# Substitutions in a minibinder against a CdiI immunity protein domain

The target was a CdiI immunity protein domain-containing protein from an Acetobacteraceae bacterium.

Target sequence: MLLSHKYPQFSHLLAGYFNPDFTEEYGHYDKALEGFCQDACDYEEIQQTIHEIRSYLHSNPSSEEEIENFMDRLGNHYLYQYDKFTPLTWIHYIENYLQNYLNQHQK

Starting binder: SLEALQALLSRAGVELTLKDAETRTYIIRMNGRDHVLTEEQVFPMTDFMARNPKRKFRRAGAQ

Folding the sequences together gives this model.
């Protein structure tokens, strides 16, 4: 089974919004995340994405390299290290961004 | 099939070609730039397009 089939919403975010040409498309990682949230058909898609991220982190990945490989296999092409993220701080940044979006917009 | 994947990605402005059948590597072209991807890296993009046939890699939010 493909890893993207186990994590379909997180793969959707990474492959779709952090594709190889993401810089020309969005310019900034916040704009890509905003695009994902605005394009979601309902808040349940965003909540599922958070659930998938948390489920993965709960498995206690053994290293930063494992987390980087996980996101690469799900389709991430954003070079987050250039913006001083580690794999762990980047995946947590995504999680926190999505949760904050729900907190601000969900009634 | 490769032909179906090529058609799907082409709708989003992405050209997919096979680079090497033995290593299962592909070239994708986006906005005039080529990227070499493994088969495992291509499937997330095709899954994205299959789920969201009207979405494009060039978004209104990028304007």
């Amino acid at each position: 089974m493909l890893l993207s089939h186990k994590y379909p919403q997180f793969s959707h975010l990474l492959a779709g919004y952090f594709n190889p040409d993401f810089t020309e498309e969005y310019g900034h990682y916040d704009k890509a995340l905003e695009g994902f949230c605005q394009d979601a058909c309902d808040y349940e898609e965003i909540q599922q994405t958070i659930h998938e991220i948390r489920s993965y982190l709960h498995s206690n990945p053994s290293s930063e390299e494992e987390i980087e490989n996980f996101m690469d296999r799900l389709g991430n092409h954003y070079l987050y290290q250039y913006d001083k993220f580690t794999p762990l701080t980047w995946i947590h940044y995504i999680e926190n961004y999505l949760q904050n979006y729900l907190n601000q917009h969900q009634k | 099939s490769l032909e179906a994947l090529q058609a799907l990605l082409s709708r989003a402005g992405v050209e997919l070609t096979l680079k090497d059948a033995e290593t299962r590597t592909y070239i994708i072209r986006m906005n005039g730039r080529d990227h070499v991807l493994t088969e495992e890296q291509v499937f997330p993009m095709t899954d994205f397009m299959a789920r969201n046939p009207k979405r494009k890699f060039r978004r209104a939010g990028a304007q």

All structures and binding effects here were predicted by computation, and none was measured.

## Leu37Gln + Phe57Gln

Leu37Gln + Phe57Gln was predicted to reduce affinity relative to the starting design. Binder Leu37, on the third strand, had rested against target His77, and loop residue Phe57 against target Gly16 and Asn19. The mutant could not be placed reliably on the target. Glutamine may have been too polar for either patch, but the two effects could not be separated. The starting design remained the current lead.

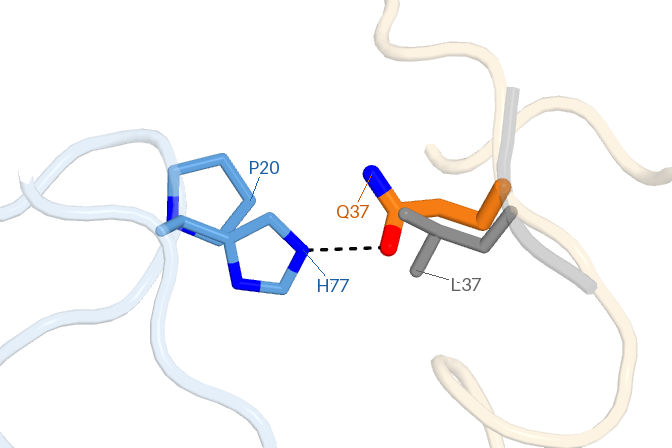
Leu37Gln near target Pro20 and His77, with the old side chain gray, the new one orange and target residues blue. These views use one predicted model apiece and draw its polar contacts as dashes; the description keeps to bonds found in a majority of the models.

## Gln41Leu

Modeled next was Gln41Leu, which appeared to impair binding and was dropped. Gln41, in the binder's second helix, had only grazed target Asp72, yet leucine left the binding mode uncertain. Even that light contact may have called for a polar side chain.

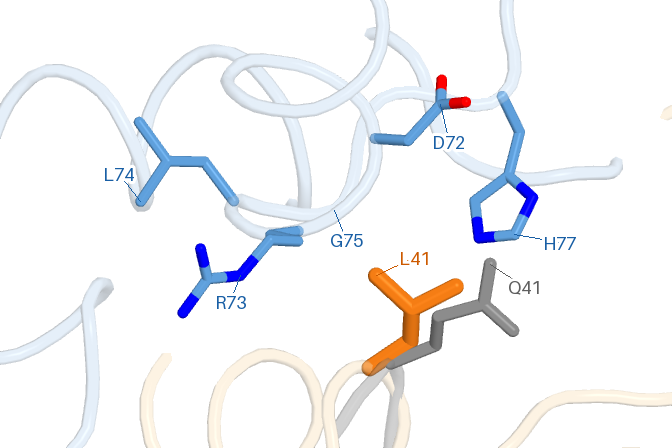
Gln41Leu laid onto the earlier design's pose, beside target Asp72, Arg73, Leu74, Gly75 and His77.

## Glu40Leu

The Glu40Leu mutant was expected to bind worse than the current lead and was discarded. Glu40, in the same binder helix, had both lain against target Arg73 and formed a salt bridge with it. No dependable complex emerged with leucine, which offers nonpolar surface but cannot pair with a positive charge.

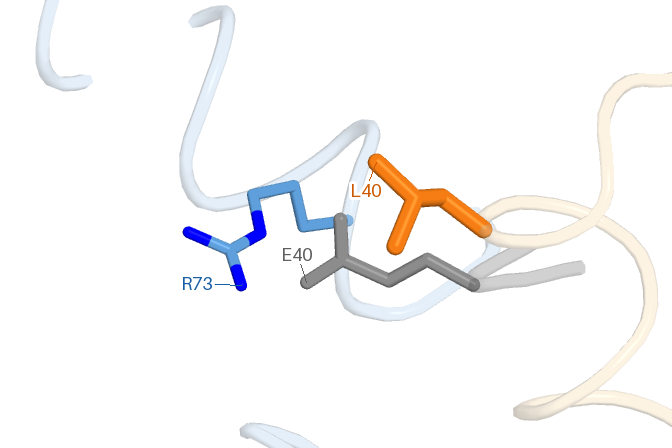
Glu40Leu beside target Arg73.

## Pro44Ala

Basically, Pro44Ala pushed predicted binding sharply upward, and this mutant became the current lead. Pro44, within the binder's second helix, had pressed against target Leu74 and Gly75. Alanine only brushed those residues, along with target Ser4, Ser11, Ala15 and Arg73. Elsewhere, binder Arg59 lost its packing with target Tyr26.

The gain probably did not come from tighter packing at position 44. Proline lacks the backbone NH that helices use for hydrogen bonding, so a small, helix-friendly alanine may have let the helix settle better against the target.

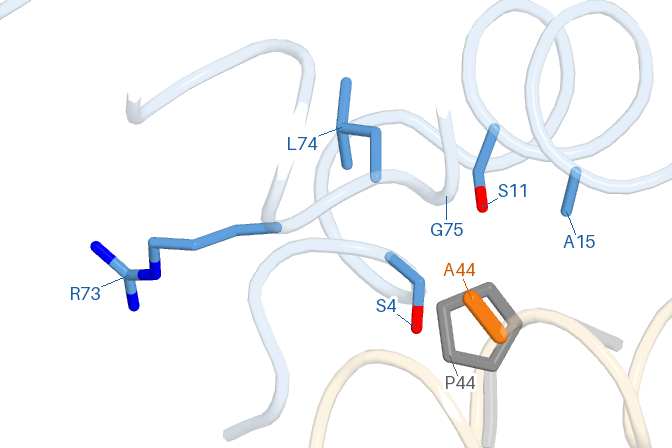
Pro44Ala among target Ser4, Ser11, Ala15, Arg73, Leu74 and Gly75.

## Glu40Ala + Ala44Met

With Glu40Ala + Ala44Met, the binder was predicted to bind far worse, so neither substitution was kept. No trustworthy pose was found. Alanine at 40 removed the charge that had paired with target Arg73, while methionine put a long side chain where Ala44 had only just reached the surrounding target residues. Lost charge, crowding or both could have been responsible.

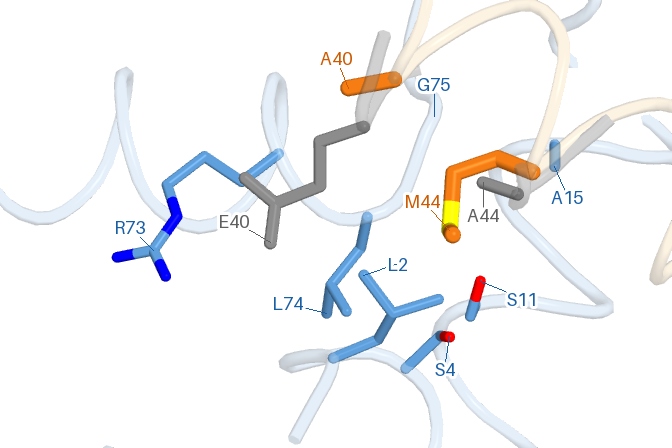
Glu40Ala + Ala44Met near target Leu2, Ser4, Ser11, Ala15, Arg73, Leu74 and Gly75.

## Ala7Lys + Ala44Val

In the modeled complex, Ala7Lys + Ala44Val was an affinity-reducing change, and the current lead stood. Position 7, in the binder's first helix, made no lasting target contact with either residue. Val44 skimmed the same target residues as alanine had. However, binder Asp47 lost its hydrogen bond to target His5, and binder Arg51 lost both its hydrogen bond to target Gln9 and its packing with His12. The branched valine may have nudged the helix, though a contribution from Lys7 could not be excluded.

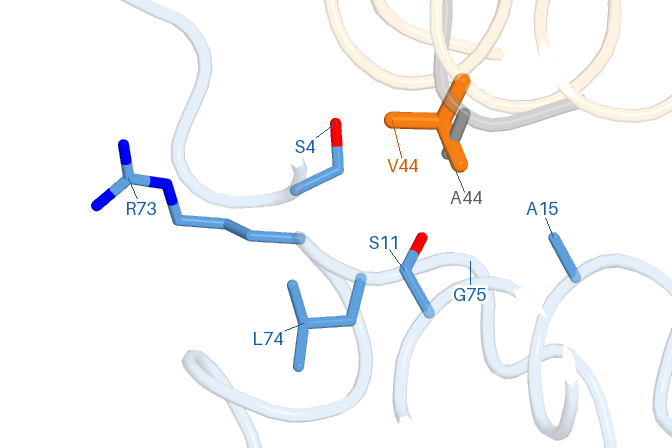
Ala44Val among target Ser4, Ser11, Ala15, Arg73, Leu74 and Gly75.

## Asn52Thr + Arg58Glu

Modeling Asn52Thr + Arg58Glu suggested enhanced binding, and the pair was carried forward in the current lead. Both positions lay in the binder's C-terminal loop region. Thr52 made the same faint contact with target His12 as Asn52 had. Arg58 had leaned on target Glu25, whereas Glu58 had no stable partner on the target. These contacts did not explain the gain, and neither substitution could be credited alone.

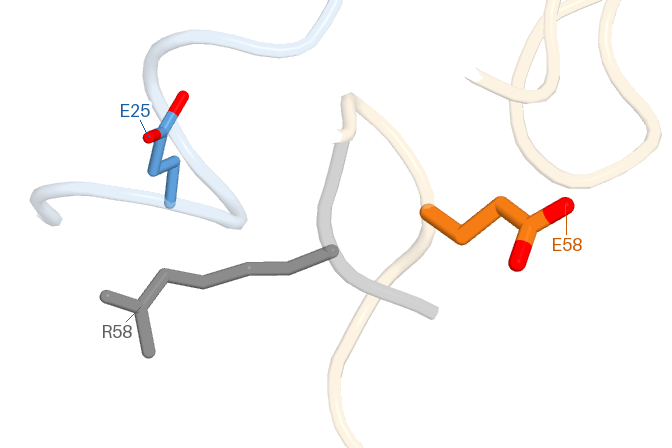
Arg58Glu near target Glu25.

## Ala44Pro

As for Ala44Pro, it was predicted to bind much more weakly, so alanine stayed. The restored proline packed against target Ser4, Leu74 and Gly75, which alanine had only brushed, but binder Gln41 lost a hydrogen bond to the backbone of target Asp72. This reversal supported the idea that proline disturbed the seating of the helix. Closer packing at one residue did not make a better interface.

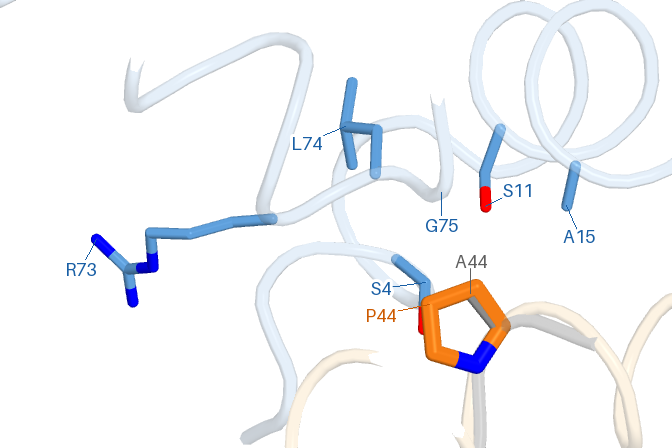
Ala44Pro among target Ser4, Ser11, Ala15, Arg73, Leu74 and Gly75.

## Ala44Thr + Phe48Lys

Ala44Thr + Phe48Lys drove predicted binding steeply downward and was rejected. Binder Phe48, one helical turn beyond Ala44, had covered target His12, Gly16 and Tyr17. The mutant had no well-defined position on the target. Lysine replaced a broad aromatic face with a flexible, charged chain, and threonine added a branch in the close quarters around position 44. Either could have done the damage.

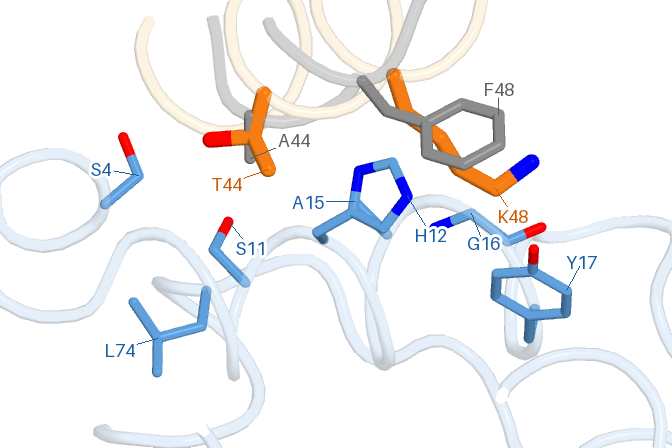
Ala44Thr + Phe48Lys laid onto the earlier design's pose, near target Ser4, Ser11, His12, Ala15, Gly16, Tyr17 and Leu74.

## Leu37Ile + Met49Leu

Once Leu37Ile + Met49Leu was made, the binder was expected to bind better, and this became the current lead. Binder Ile37 kept leucine's contact with target His77. Position 49, in the binder's second helix, had no persistent target contact before or after, and its neighbor Phe48 lost its packing with target Tyr17. Isoleucine suits strands and leucine suits helices, so the fold may have benefited, but the contacts offered no clear cause.

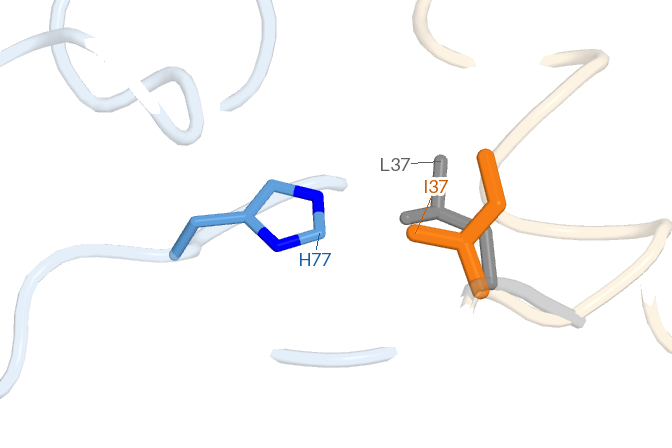
Leu37Ile against target His77.

## Met30Ala

Met30Ala was a strongly affinity-reducing change in the prediction and was not retained. Met30, on the binder's second strand, had lain across target Asn19 and Pro20. With alanine, the complex could no longer be modeled with confidence. As this was the only substitution, methionine's long nonpolar side chain looked like an important anchor on that target loop.

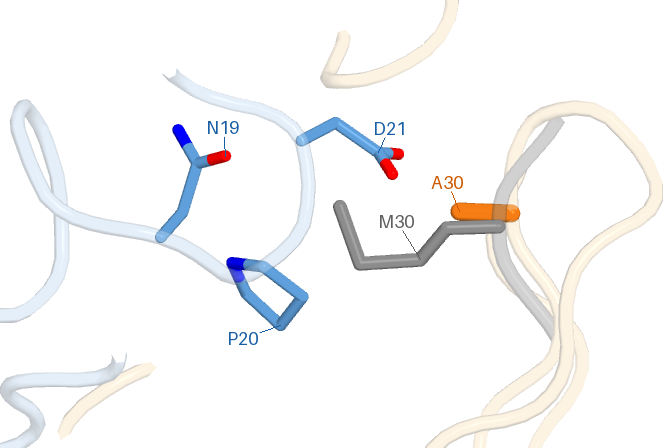
Met30Ala beside target Asn19, Pro20 and Asp21.

## Ala44Pro + Asp47Leu

In the model, Ala44Pro + Asp47Leu appeared to impair binding severely, leaving the current lead in place. Binder Asp47 had hydrogen-bonded to target Ser4 and His5, which a leucine side chain cannot do, and the mutant gave no convincing pose. Since proline in place of Ala44 had already been very costly alone, this result said little about Asp47 itself.

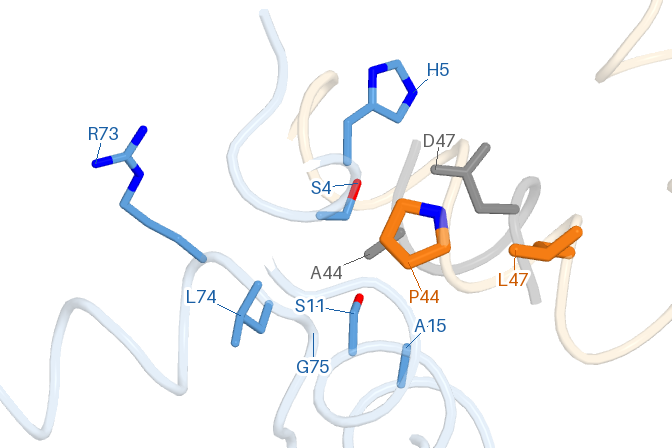
Ala44Pro + Asp47Leu near target Ser4, His5, Ser11, Ala15, Arg73, Leu74 and Gly75.

## Asn31Leu

Here's how Asn31Leu came out: it was predicted to bind worse and was set aside. Asn31, in a binder loop, had both touched and hydrogen-bonded to target Asp21. Leucine packed against target Asp21 and Glu24 without that bond. Binder His35 gained a hydrogen bond to Asp21, but binder Arg59 lost its salt bridge to Asp21 and its packing with Glu24. This acidic patch apparently preferred a polar neighbor.

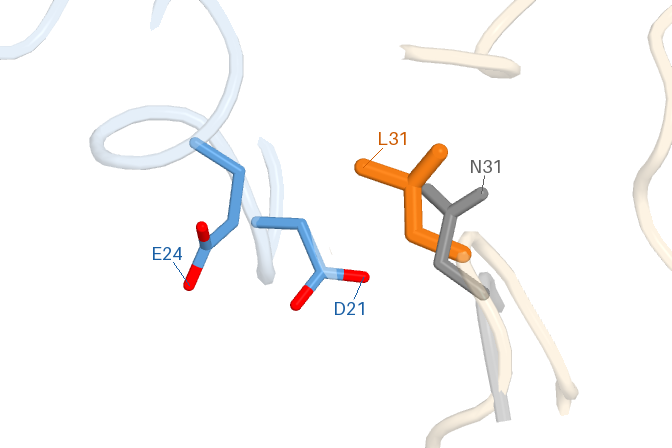
Asn31Leu beside target Asp21 and Glu24.

## Val14Ile + Ala50Leu

Val14Ile + Ala50Leu moved predicted binding downward, so the current lead was unchanged. Neither binder position, 14 in a loop or 50 in the second helix, held a target contact before or after. Binder Met30 gained packing with target Asp21, and binder Phe48 with target Tyr17, while binder Arg59 came away from target Glu24. Any effect was presumably indirect, and those shifts did not account for it.

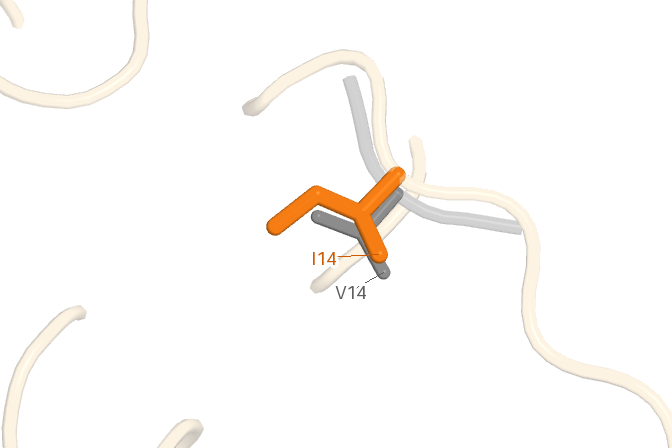
Val14Ile, with no target residue close enough to be drawn.

## Arg33Phe + Asp47Glu

Given Arg33Phe + Asp47Glu, the binder was predicted to bind far worse, and both were dropped. Arg33, on the binder's third strand, had formed a salt bridge with target Glu24, and binder Asp47 had hydrogen-bonded to target Ser4 and His5. The mutant docked differently, with Phe33 against target Asn96, Gln99 and Asn100, and Glu47 without a consistent partner. Losing the positive charge or lengthening the acid could each have undermined the original pose.

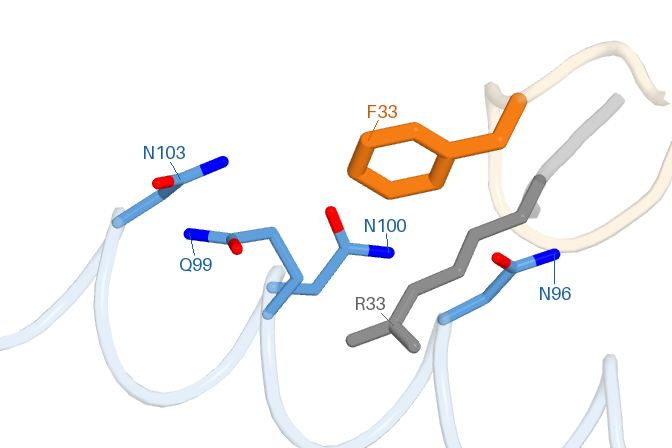
Arg33Phe with the old binder laid onto the new pose, near target Asn96, Gln99, Asn100 and Asn103.

## Thr17Ser

Thr17Ser was computed to be an essentially affinity-neutral change and was not adopted. Neither threonine nor serine at this position on the binder's first strand engaged the target steadily, so removing a methyl group probably had little to disturb.

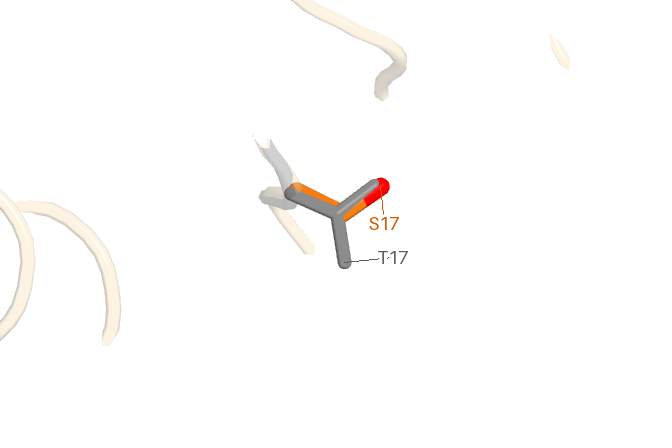
Thr17Ser, with no target residue within drawing range.

## Leu9Phe + Val14Ile

When modeled, Leu9Phe + Val14Ile appeared to leave binding about the same, and the current lead was retained. Binder position 9, in the first helix, stayed off the interface, as did 14. Binder Met30 and Phe48 again picked up target Asp21 and Tyr17, respectively. Binder Arg51 lost its hydrogen bond to the backbone of target Pro8, and binder Arg59 lost its salt bridge to target Asp21 and its packing with Glu24. These changes may have offset each other.

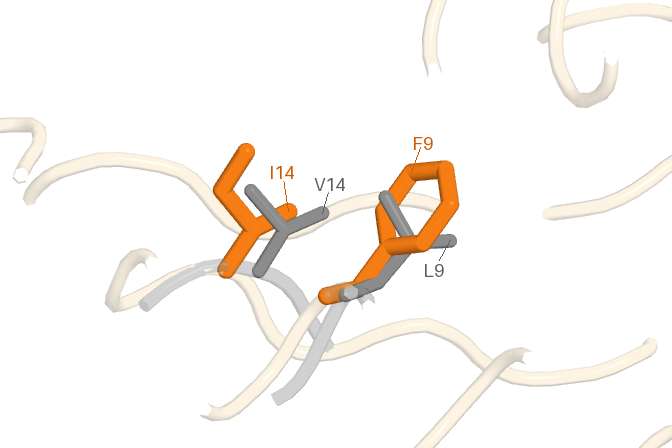
Leu9Phe + Val14Ile, with no target residue near enough to show.

## Thr17Ser + Ala50Leu

The Thr17Ser + Ala50Leu mutant was expected to bind about as well as the current lead and did not replace it. Neither binder position had a steady target contact before or after. Ala50Leu and Val14Ile had thus each appeared in a neutral pair, so their earlier joint loss could not be pinned on either alone.

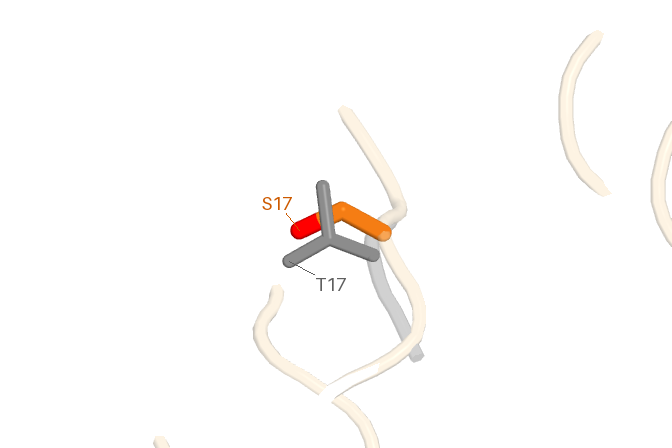
Thr17Ser, with no target residue close enough to appear.

## The best design and what the target wants

The best design carried Leu37Ile + Pro44Ala + Met49Leu + Asn52Thr + Arg58Glu. It was predicted to bind far better than the starting design, with a confidently modeled interface.

Final binder: SLEALQALLSRAGVELTLKDAETRTYIIRMNGRDHVITEEQVFAMTDFLARTPKRKFERAGAQ

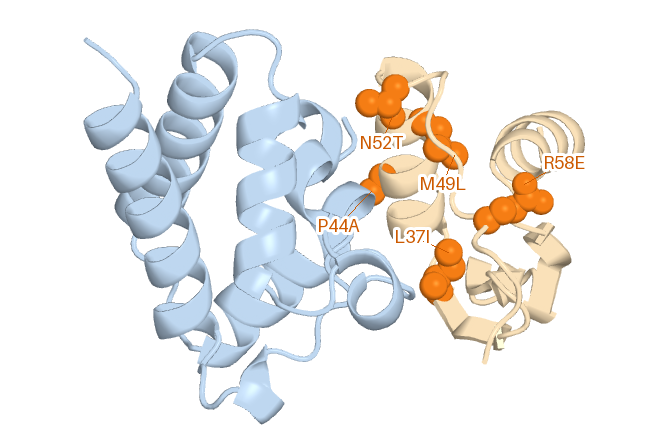
The whole final complex, with the target pale blue, the binder pale orange and side chains that differ from the start as orange spheres.

The predictions favored a small, helix-friendly alanine at binder position 44, facing target Ser4, Ser11, Ala15 and Arg73 to Gly75. Along the same helix, they favored acidic Glu40 against target Arg73 and polar Gln41 at the backbone of target Asp72. Binder Asp47 bonded to target Ser4 and His5, and aromatic Phe48 covered target His12 and Gly16, although both were only changed in pairs. Binder Phe43 on target Leu2, and Arg51 on target Pro8, Gln9 and His12, also contributed contacts but were never varied.

The target's Asn19 and Pro20 favored substantial nonpolar cover, most clearly from binder Met30, with Phe57 and His35 alongside. Target His77 was met by a nonpolar side chain at binder 37, isoleucine in the best design. The acidic target residues were paired with polar or basic binder groups: Asp21 with Asn31 and Arg59, Glu24 with Arg33, and Glu25 with Arg55.

The predictions argued against proline at binder 44, and less conclusively against bulkier or branched residues there. They also disfavored shortening Met30 and replacing Glu40, Gln41 or Asn31 with leucine. Extra packing did not reliably improve predicted binding, particularly when it cost a hydrogen bond or salt bridge.